A tryptophan on a loop of the target, a family 1 AP endonuclease from Chlorobiaceae, lay against two helices of a 75-residue minibinder, in a site otherwise rich in arginines. All structures and binding effects described here were computed, and however plausible, none was measured.

Target sequence: MIVASWNVNGIRAREGALESWVRQSSPDVLILQEVKASVEEIPLSIMSLDGYRSFWNDSSIRKGYSGTGILMKETPALEGATFEIPPFDIENRTVVLHTGELSIIGTYVPRGDSAQHYVLKLGYLEAMHEYVRELLACGRQILVTGDMNVAHRQVDLHRSENRPGATGIRPEERSAIDRLIALGLSDVMRELNPERDDLFTWWPYWRMARERNIGWRIDCFYLSGYRKDRILRAAVDMPEKSSDHAPIILEFVPESGLHEDTRSFSR

Starting binder: MKKAKFKSREEFIKYFFENVKFIEDKEKVKKILEKADEEDLQELADYVVENVENSGISEADSYYAGSIVEYYFGR

The predicted pose of the binder on its target:
């Protein structure tokens, strides 16, 4: 299964790049953040992508603000898939896909740029933690993906970006990620690349930071039941430069439940 | 991303504050913009114009644009 996540920073501005990227990469599931459009404003070329179905938590509450979506490939393996917006969602930030025993949670975590928005960020992260915990208790495999707006560890940002008190690196935000991992989720990209200090997904629009790789790793995959032998590919698509975020890609084999090993009776 | 074009620094600063409305200390930001080097101004202008042409400047975009000025300009 190929799952991708991309903060497009305005779907209308990225229409051509997004269409080309989907045709070239052929993901089974693509999670989109910062759609910055209502469903009526989303380009027809995206809404009518051949072999894809879409689900939108669109920017209907505040024009040009936030918005999330799912593009799902119409395959026999995904035929029974369902979509939801969780009750904890705020500002059109969360989309969920359920397929077989797998739940994919697509997120655009609040940036927390103001004191009020920072409180919303921490409350959102806590609510998502509880939602994930409840799904895990139901015996599901969980994949959380999207723009987390948190550099979990110091190695997740360029040294020159380590500004005291900056949002995205505060102890409370990092602890929220620690708590998510403590539920039994793994940061897949970091598990595969434990020592890399040049692995980023977002770059400020300042002094060619993208070309200089002066960035942050804030787009992530958190997977429950992580097994390295089930990960076929995990990458940042660095060559895709149309957004300030790069797409992230995970190709993995989801857990089969009862078909491979019966050591667990909790299903 | 295409390069934004302005006839003068003053024209850009006027455009900036017309579109970037959520800045905590506008006078501090204005003083920095008046003295910023041309390369930093060009990069900021490209960002602001792209967001205006895309969907407008959100509250989050405004705080981000202000943080670029306060934290990166003059380094």
């Amino acid at each position: 299964m190929i799952v991708a996540s991309w903060n497009v920073n305005g779907i209308r501005a990225r229409e051509g790049a997004l269409e080309s990227w989907v045709r070239q990469s052929s993901p089974d599931v693509l999670i989109l953040q910062e759609v910055k459009a209502s469903v009526e404003e989303i380009p027809l070329s995206i809404m009518s992508l051949d072999g894809y179905r879409s689900f939108w938590n669109d920017s209907s509450i505040r024009k040009g603000y936030s918005g999330t979506g799912i593009l799902m490939k119409e395959t026999p393996a995904l035929e029974g898939a369902t979509f939801e917006i969780p009750p904890f969602d705020i500002e059109n930030r969360t989309v969920v896909l359920h397929t077989g025993e797998l739940s994919i949670i697509g997120t655009y975590v609040p940036r927390g740029d103001s004191a009020q928005h920072y409180v919303l960020k921490l409350g959102y992260l806590e609510a998502m933690h509880e939602y994930v915990r409840e799904l895990l208790a139901c015996g599901r495999q969980i994949l959380v993906t999207g723009d987390m707006n948190v550099a979990h560890r110091q190695v997740d940002l360029h040294r020159s970006e380590n500004r005291p008190g900056a949002t995205g690196i505060r102890p409370e935000e990092r602890s929220a990620i620690d708590r998510l991992i403590a539920l039994g989720l793994s940061d897949v990209m970091r598990e595969l690349n434990p020592e890399r200090d040049d692995l980023f997904t977002w770059w400020p629009y300042w002094r060619m930071a993208r070309e200089r790789n002066i960035g942050w790793r804030i787009d992530c995959f958190y997977l429950s039941g992580y097994r390295k032998d089930r990960i076929l590919r995990a990458a940042v698509d660095m060559p895709e430069k149309s957004s300030d975020h790069a797409p992230i890609i995970l190709e993995f084999v989801p857990e089969s439940g009862l078909h491979e090993d019966t050591r667990s009776f909790s299903r | 991303m295409k390069k934004a074009k302005f006839k003068s620094r003053e024209e850009f600063i006027k455009y900036f504050f017309e579109n970037v409305k959520f800045i905590e200390d506008k006078e501090k930001v204005k003083k920095i913009l008046e003295k910023a080097d041309e390369e930093d101004l060009q990069e900021l202008a490209d960002y602001v114009v792209e967001n205006v042409e895309n969907s407008g400047i959100s509250e989050a975009d405004s705080y981000y644009a202000g943080s670029i000025v306060e934290y990166y300009f003059g380094r």

That tryptophan, target W206, was surrounded by D40 and E43 from the binder's third helix and Y72 and F73 from its fourth. Elsewhere, acidic binder side chains paired with target R14, K36, R62 and R207. Each round altered the current lead, the best design so far, beginning with this one.

The first round, S55G, left predicted affinity about where it was. The binder's loop serine had only grazed target R12, K36 and G64, and glycine still brushed R12 and G64. The side chain apparently contributed little, and the starting design remained the current lead.

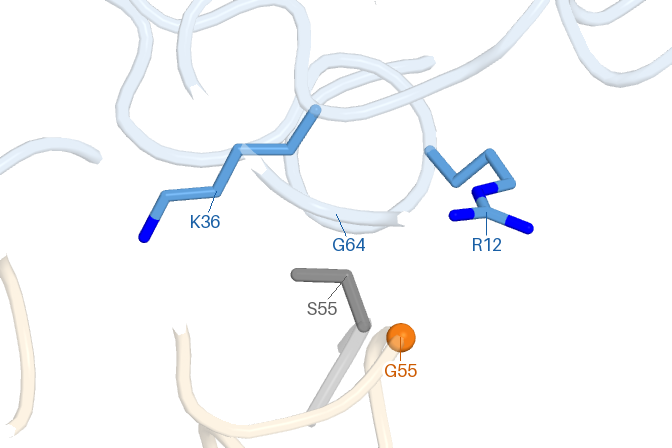
S55G beside target R12, K36 and G64, with the old side chain in gray, the new one in orange and target residues in blue. In every panel, a dashed line is a polar contact in that particular model; a bond that most other predictions lack is treated as absent in the text.

Y64V also made little difference to the modelled interaction and was set aside. On the fourth helix, tyrosine had rested against target R111 and W202 and hydrogen-bonded to the backbone of Y205, whereas valine scarcely reached R111. Salt bridges shifted elsewhere, with binder E39 and E43 replacing D37 as partners of target R207, which may have offset the loss.

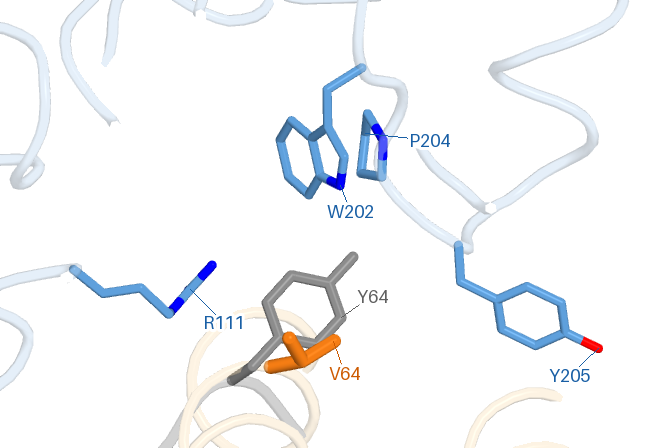
Y64V with target R111, W202, P204 and Y205.

With A60P, the design was predicted to bind about as tightly as before. Alanine had lightly touched target Y65, R111 and D113, while proline settled against Y65 and H117. The closer packing came with losses elsewhere, including the salt bridge from binder D37 to target R207, and alanine stayed.

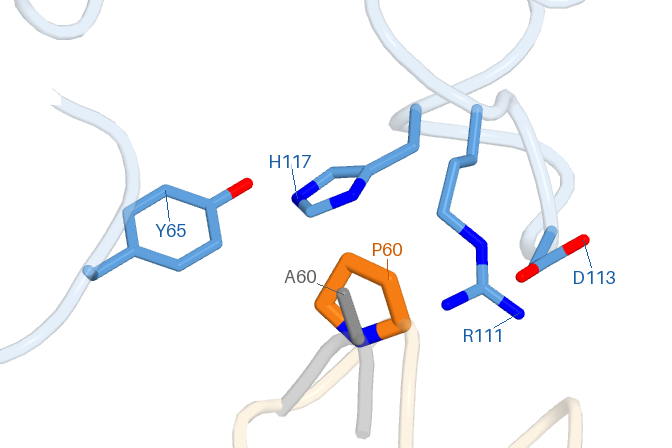
A60P among target Y65, R111, D113 and H117.

Y64F lowered predicted affinity. Phenylalanine is tyrosine without its hydroxyl, so it is tempting to blame the loss of the hydrogen bond to the backbone of target Y205. Yet valine had given up that bond at no evident cost. This variant could not be placed reliably on the target, so contacts could not explain the result.

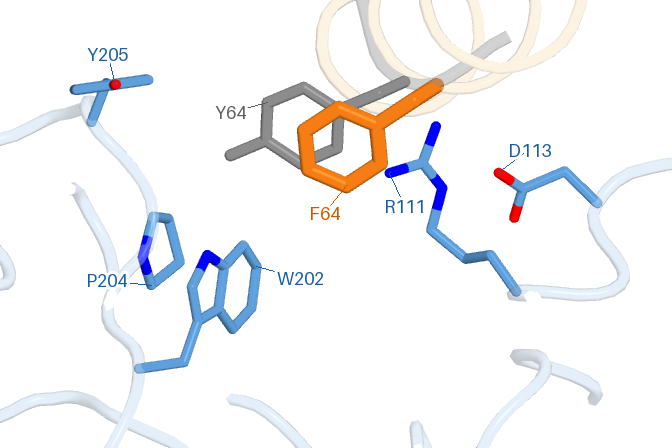
Y64F with target R111, D113, W202, P204 and Y205.

The next replacement, G74S, had no appreciable effect on predicted binding and was not kept. Neither glycine nor serine held a steady contact with the target from this end of the fourth helix.

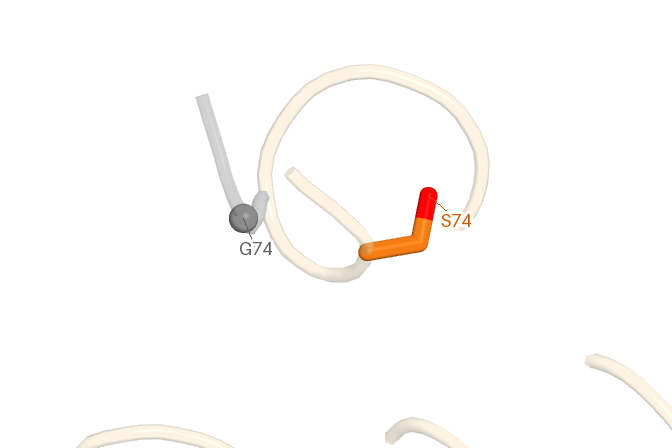
G74S, with no target residue near enough to be drawn.

N54Y made the modelled interaction stronger and gave a new current lead. Asparagine, on the third helix, had leaned on target A13. Tyrosine lay against both R12 and A13 and hydrogen-bonded to R12 through its own backbone, while binder E50 also came to rest on A13. A broad ring can cover an alanine methyl group and the hydrocarbon stretch of an arginine, which probably suited this patch.

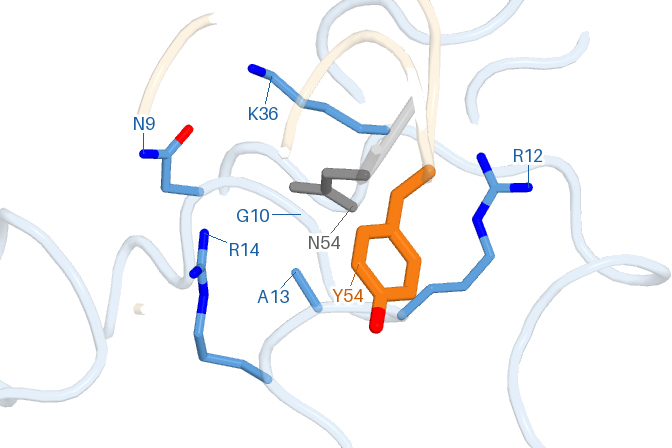
N54Y near target N9, G10, R12, A13, R14 and K36.

After E59N, the design was predicted to bind far more weakly. The binder's glutamate had formed a salt bridge with target R62, which the shorter, neutral asparagine could not reproduce. Lost charge or reach is a reasonable explanation, though an uncertain one, because the variant had no dependable position on the target. Glutamate was retained.

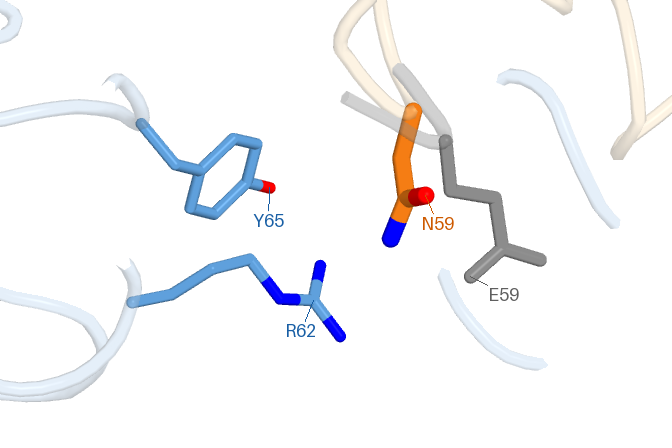
E59N with target R62 and Y65.

Predicted affinity was lower with Y54R. Arginine kept the contact with target A13 but lost both the packing and the backbone hydrogen bond that tyrosine had made with R12. It also brought a positive charge close to target R14, whose salt bridge with binder E50 disappeared. Repulsion in an already basic patch may have compounded the loss of the ring.

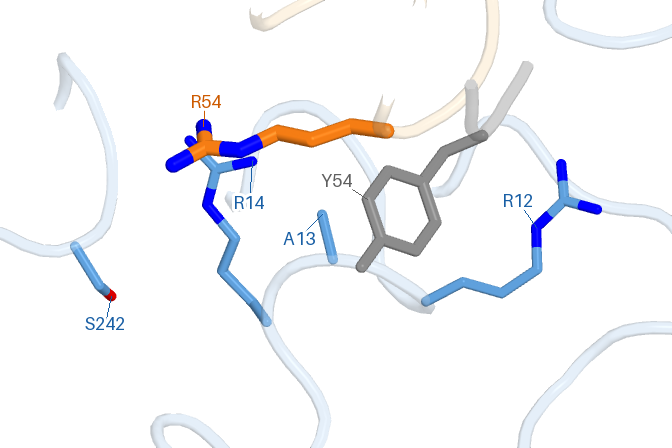
Y54R beside target R12, A13, R14 and S242.

Y54Q likewise weakened the modelled interaction. Glutamine preserved the backbone hydrogen bond to target R12, touched G10 and bonded to the backbone of A13, but it lacked tyrosine's packing against R12 and A13. Taken together, the residues tried here suggested that covering this surface mattered more than adding hydrogen bonds. The current lead kept Y54.

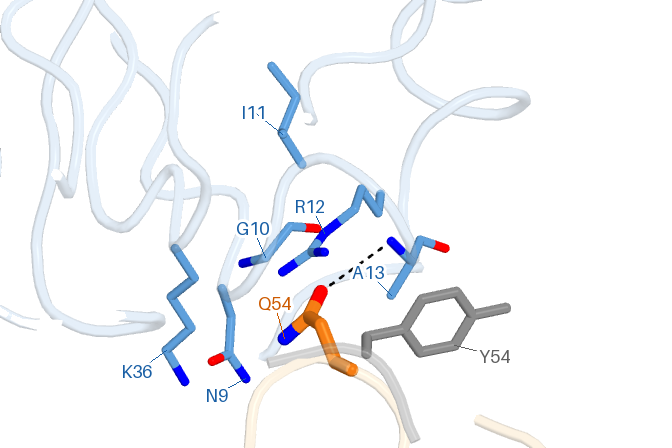
Y54Q with target N9, G10, I11, R12, A13 and K36.

A60E was predicted to bind far more tightly and was carried forward. In the current lead, alanine had touched target Y65 and made a backbone hydrogen bond to R111. Glutamate reached further, forming a salt bridge with target R93 and hydrogen bonds to Y108 and the backbone of R111, while packing against those last two residues. Its carboxylate seemed to satisfy polar partners that neither an alanine nor a proline side chain could. Next door, binder E59 exchanged target R62 for H117, so the R62 salt bridge was dispensable in this setting.

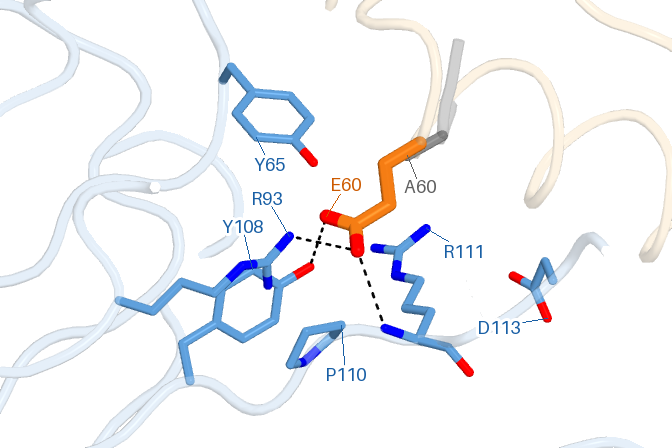
A60E among target Y65, R93, Y108, P110, R111 and D113.

N51Q raised predicted affinity again and joined the current lead. Asparagine had hydrogen-bonded to target K36, and glutamine held that bond while adding one to N9. The two side chains carry the same amide, so the extra methylene probably supplied the reach to engage both partners. Binder D40 also picked up a hydrogen bond to target W206.

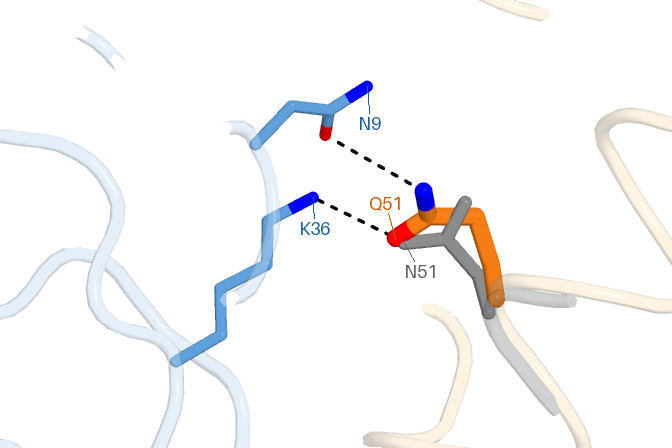
N51Q with target N9 and K36.

The modelled interaction was essentially unchanged by I68V. Isoleucine had only skimmed target P204, while valine sat against W206. Other contacts came and went, with binder Y47 gaining packing on that tryptophan and D40 losing its hydrogen bond to it. The changes appeared to cancel, and isoleucine remained.

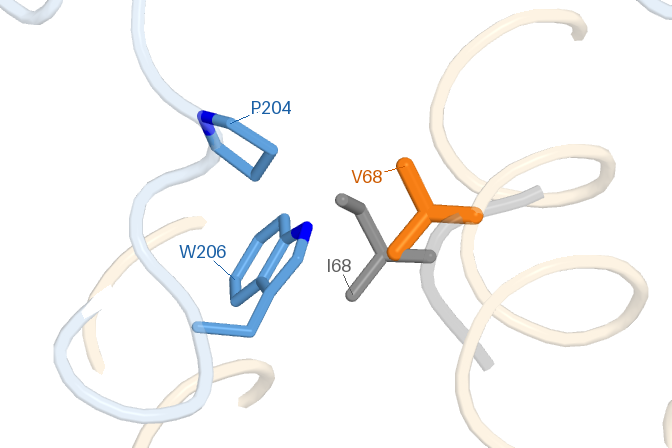
I68V beside target P204 and W206.

The double replacement E43D/A65L gave higher predicted affinity, and both changes were kept. Aspartate did what glutamate had done, lying against target W206 and hydrogen-bonding to the backbone of R207. Leucine just reached W206, where alanine had made no lasting contact. Around them, binder L44 gained packing on target W206, binder D40 on target R207, and binder Y47 bonded to target N9, although some polar contacts were lost. The helices may have seated more snugly around the tryptophan, but neither replacement was tested alone, so the credit belongs to the pair.

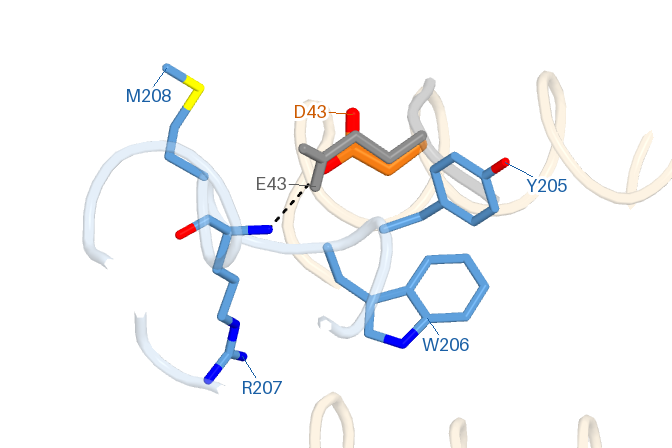
E43D with target Y205, W206, R207 and M208.

Y63F neither raised nor lowered predicted affinity noticeably. Both rings lay across target D113, S114 and H117, which suggested that the hydroxyl added little at this position. The current lead continued with tyrosine.

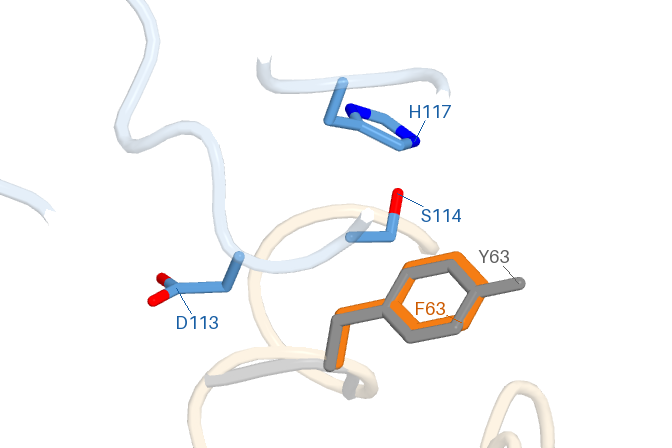
Y63F against target D113, S114 and H117.

With E50D/S58D, the modelled interaction got weaker. Binder D50 maintained the salt bridge to target R14 but lost glutamate's contact with A13, while binder D58 rested on target Y65 as serine had. The cost could have come from the shorter reach at one position, the added charge at the other, or both. Neither replacement was adopted.

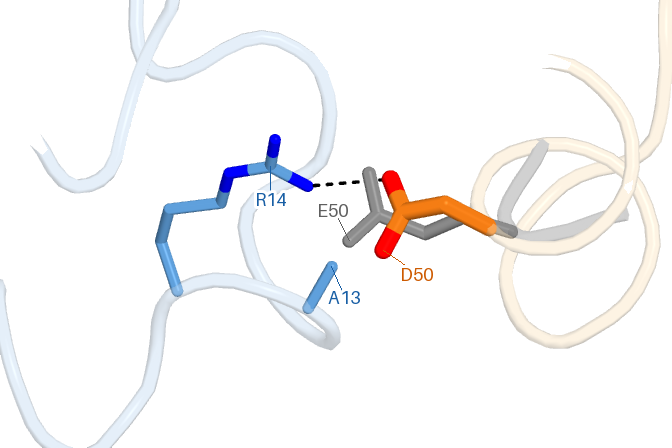
E50D beside target A13 and R14.

The S55D variant was predicted to bind more weakly. Serine by now sat against target K36, and aspartate instead formed a salt bridge with R12. Meanwhile binder E60 traded its hydrogen bond to target Y108 for others and came close to the negative charge of target D113. Since glycine had been tolerated earlier, disturbance of E60 seemed a likelier cause than the loss of serine. A new salt bridge has to be weighed against whatever moves to accommodate it.

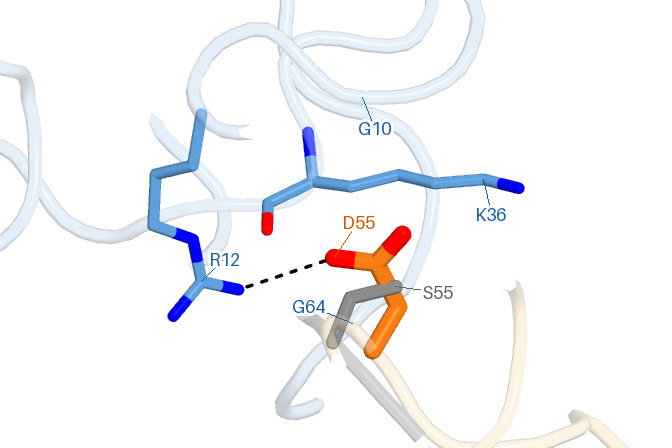
S55D with target G10, R12, K36 and G64.

Y64N left predicted affinity roughly level and was not carried forward. Tyrosine had been lying against target R111, D113 and W202. Asparagine gave up W202 but both touched and hydrogen-bonded to the other two, so polar contacts may have compensated for the missing ring.

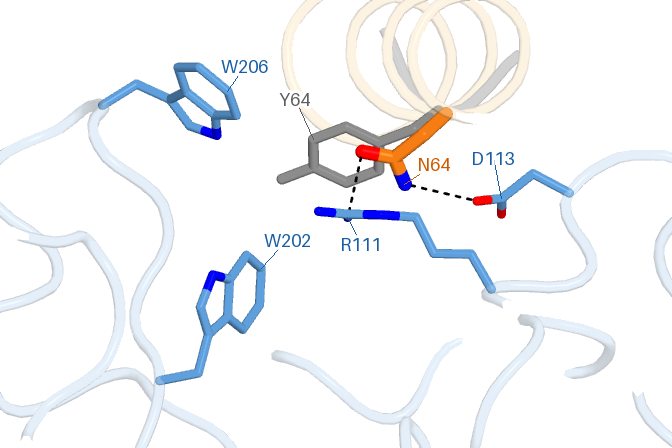
Y64N near target R111, D113, W202 and W206.

The best design overall was E43D/N51Q/N54Y/A60E/A65L. It was predicted to bind far more tightly than the start, and its interface was modelled with confidence.

Final binder: MKKAKFKSREEFIKYFFENVKFIEDKEKVKKILEKADEEDLQDLADYVVEQVEYSGISEEDSYYLGSIVEYYFGR

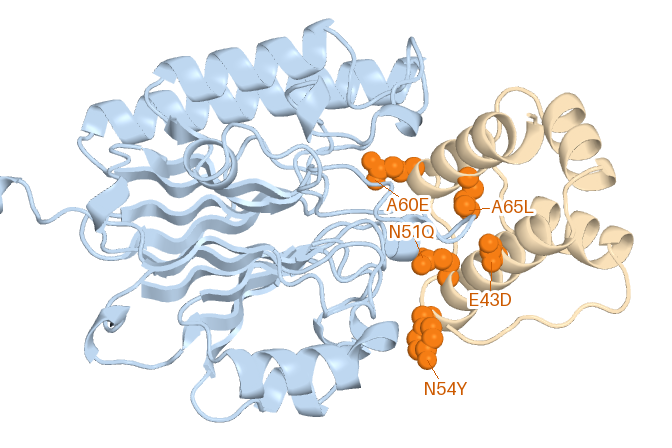
The whole final complex, with the target in pale blue, the binder in pale orange and side chains that differ from the start as orange spheres.

The predictions favored a binder that combined well-placed acids with broad packing. Glutamate at binder position 60, reaching target R93, Y108 and R111, gave the largest single gain, and glutamate at 59 was strongly preferred to asparagine. On the third helix, the favored residues were tyrosine at 54 to cover target R12 and A13, and glutamine at 51 to span target N9 and K36. Target W206 was best accommodated by binder D43, L44, Y47, I68, Y72 and F73, with D43 and L65 supported only as a pair.

The replacements to avoid, by the same predictions, were asparagine at binder position 59, arginine or glutamine at 54, aspartate at 55, and aspartates at 50 and 58 together, so negative charge did not help everywhere on this basic site. Binder positions 63, 68 and 74 tolerated the modest changes tried, as 55 did glycine. Position 64 accepted valine or asparagine in place of tyrosine, but phenylalanine was disfavored there for reasons the contacts did not reveal.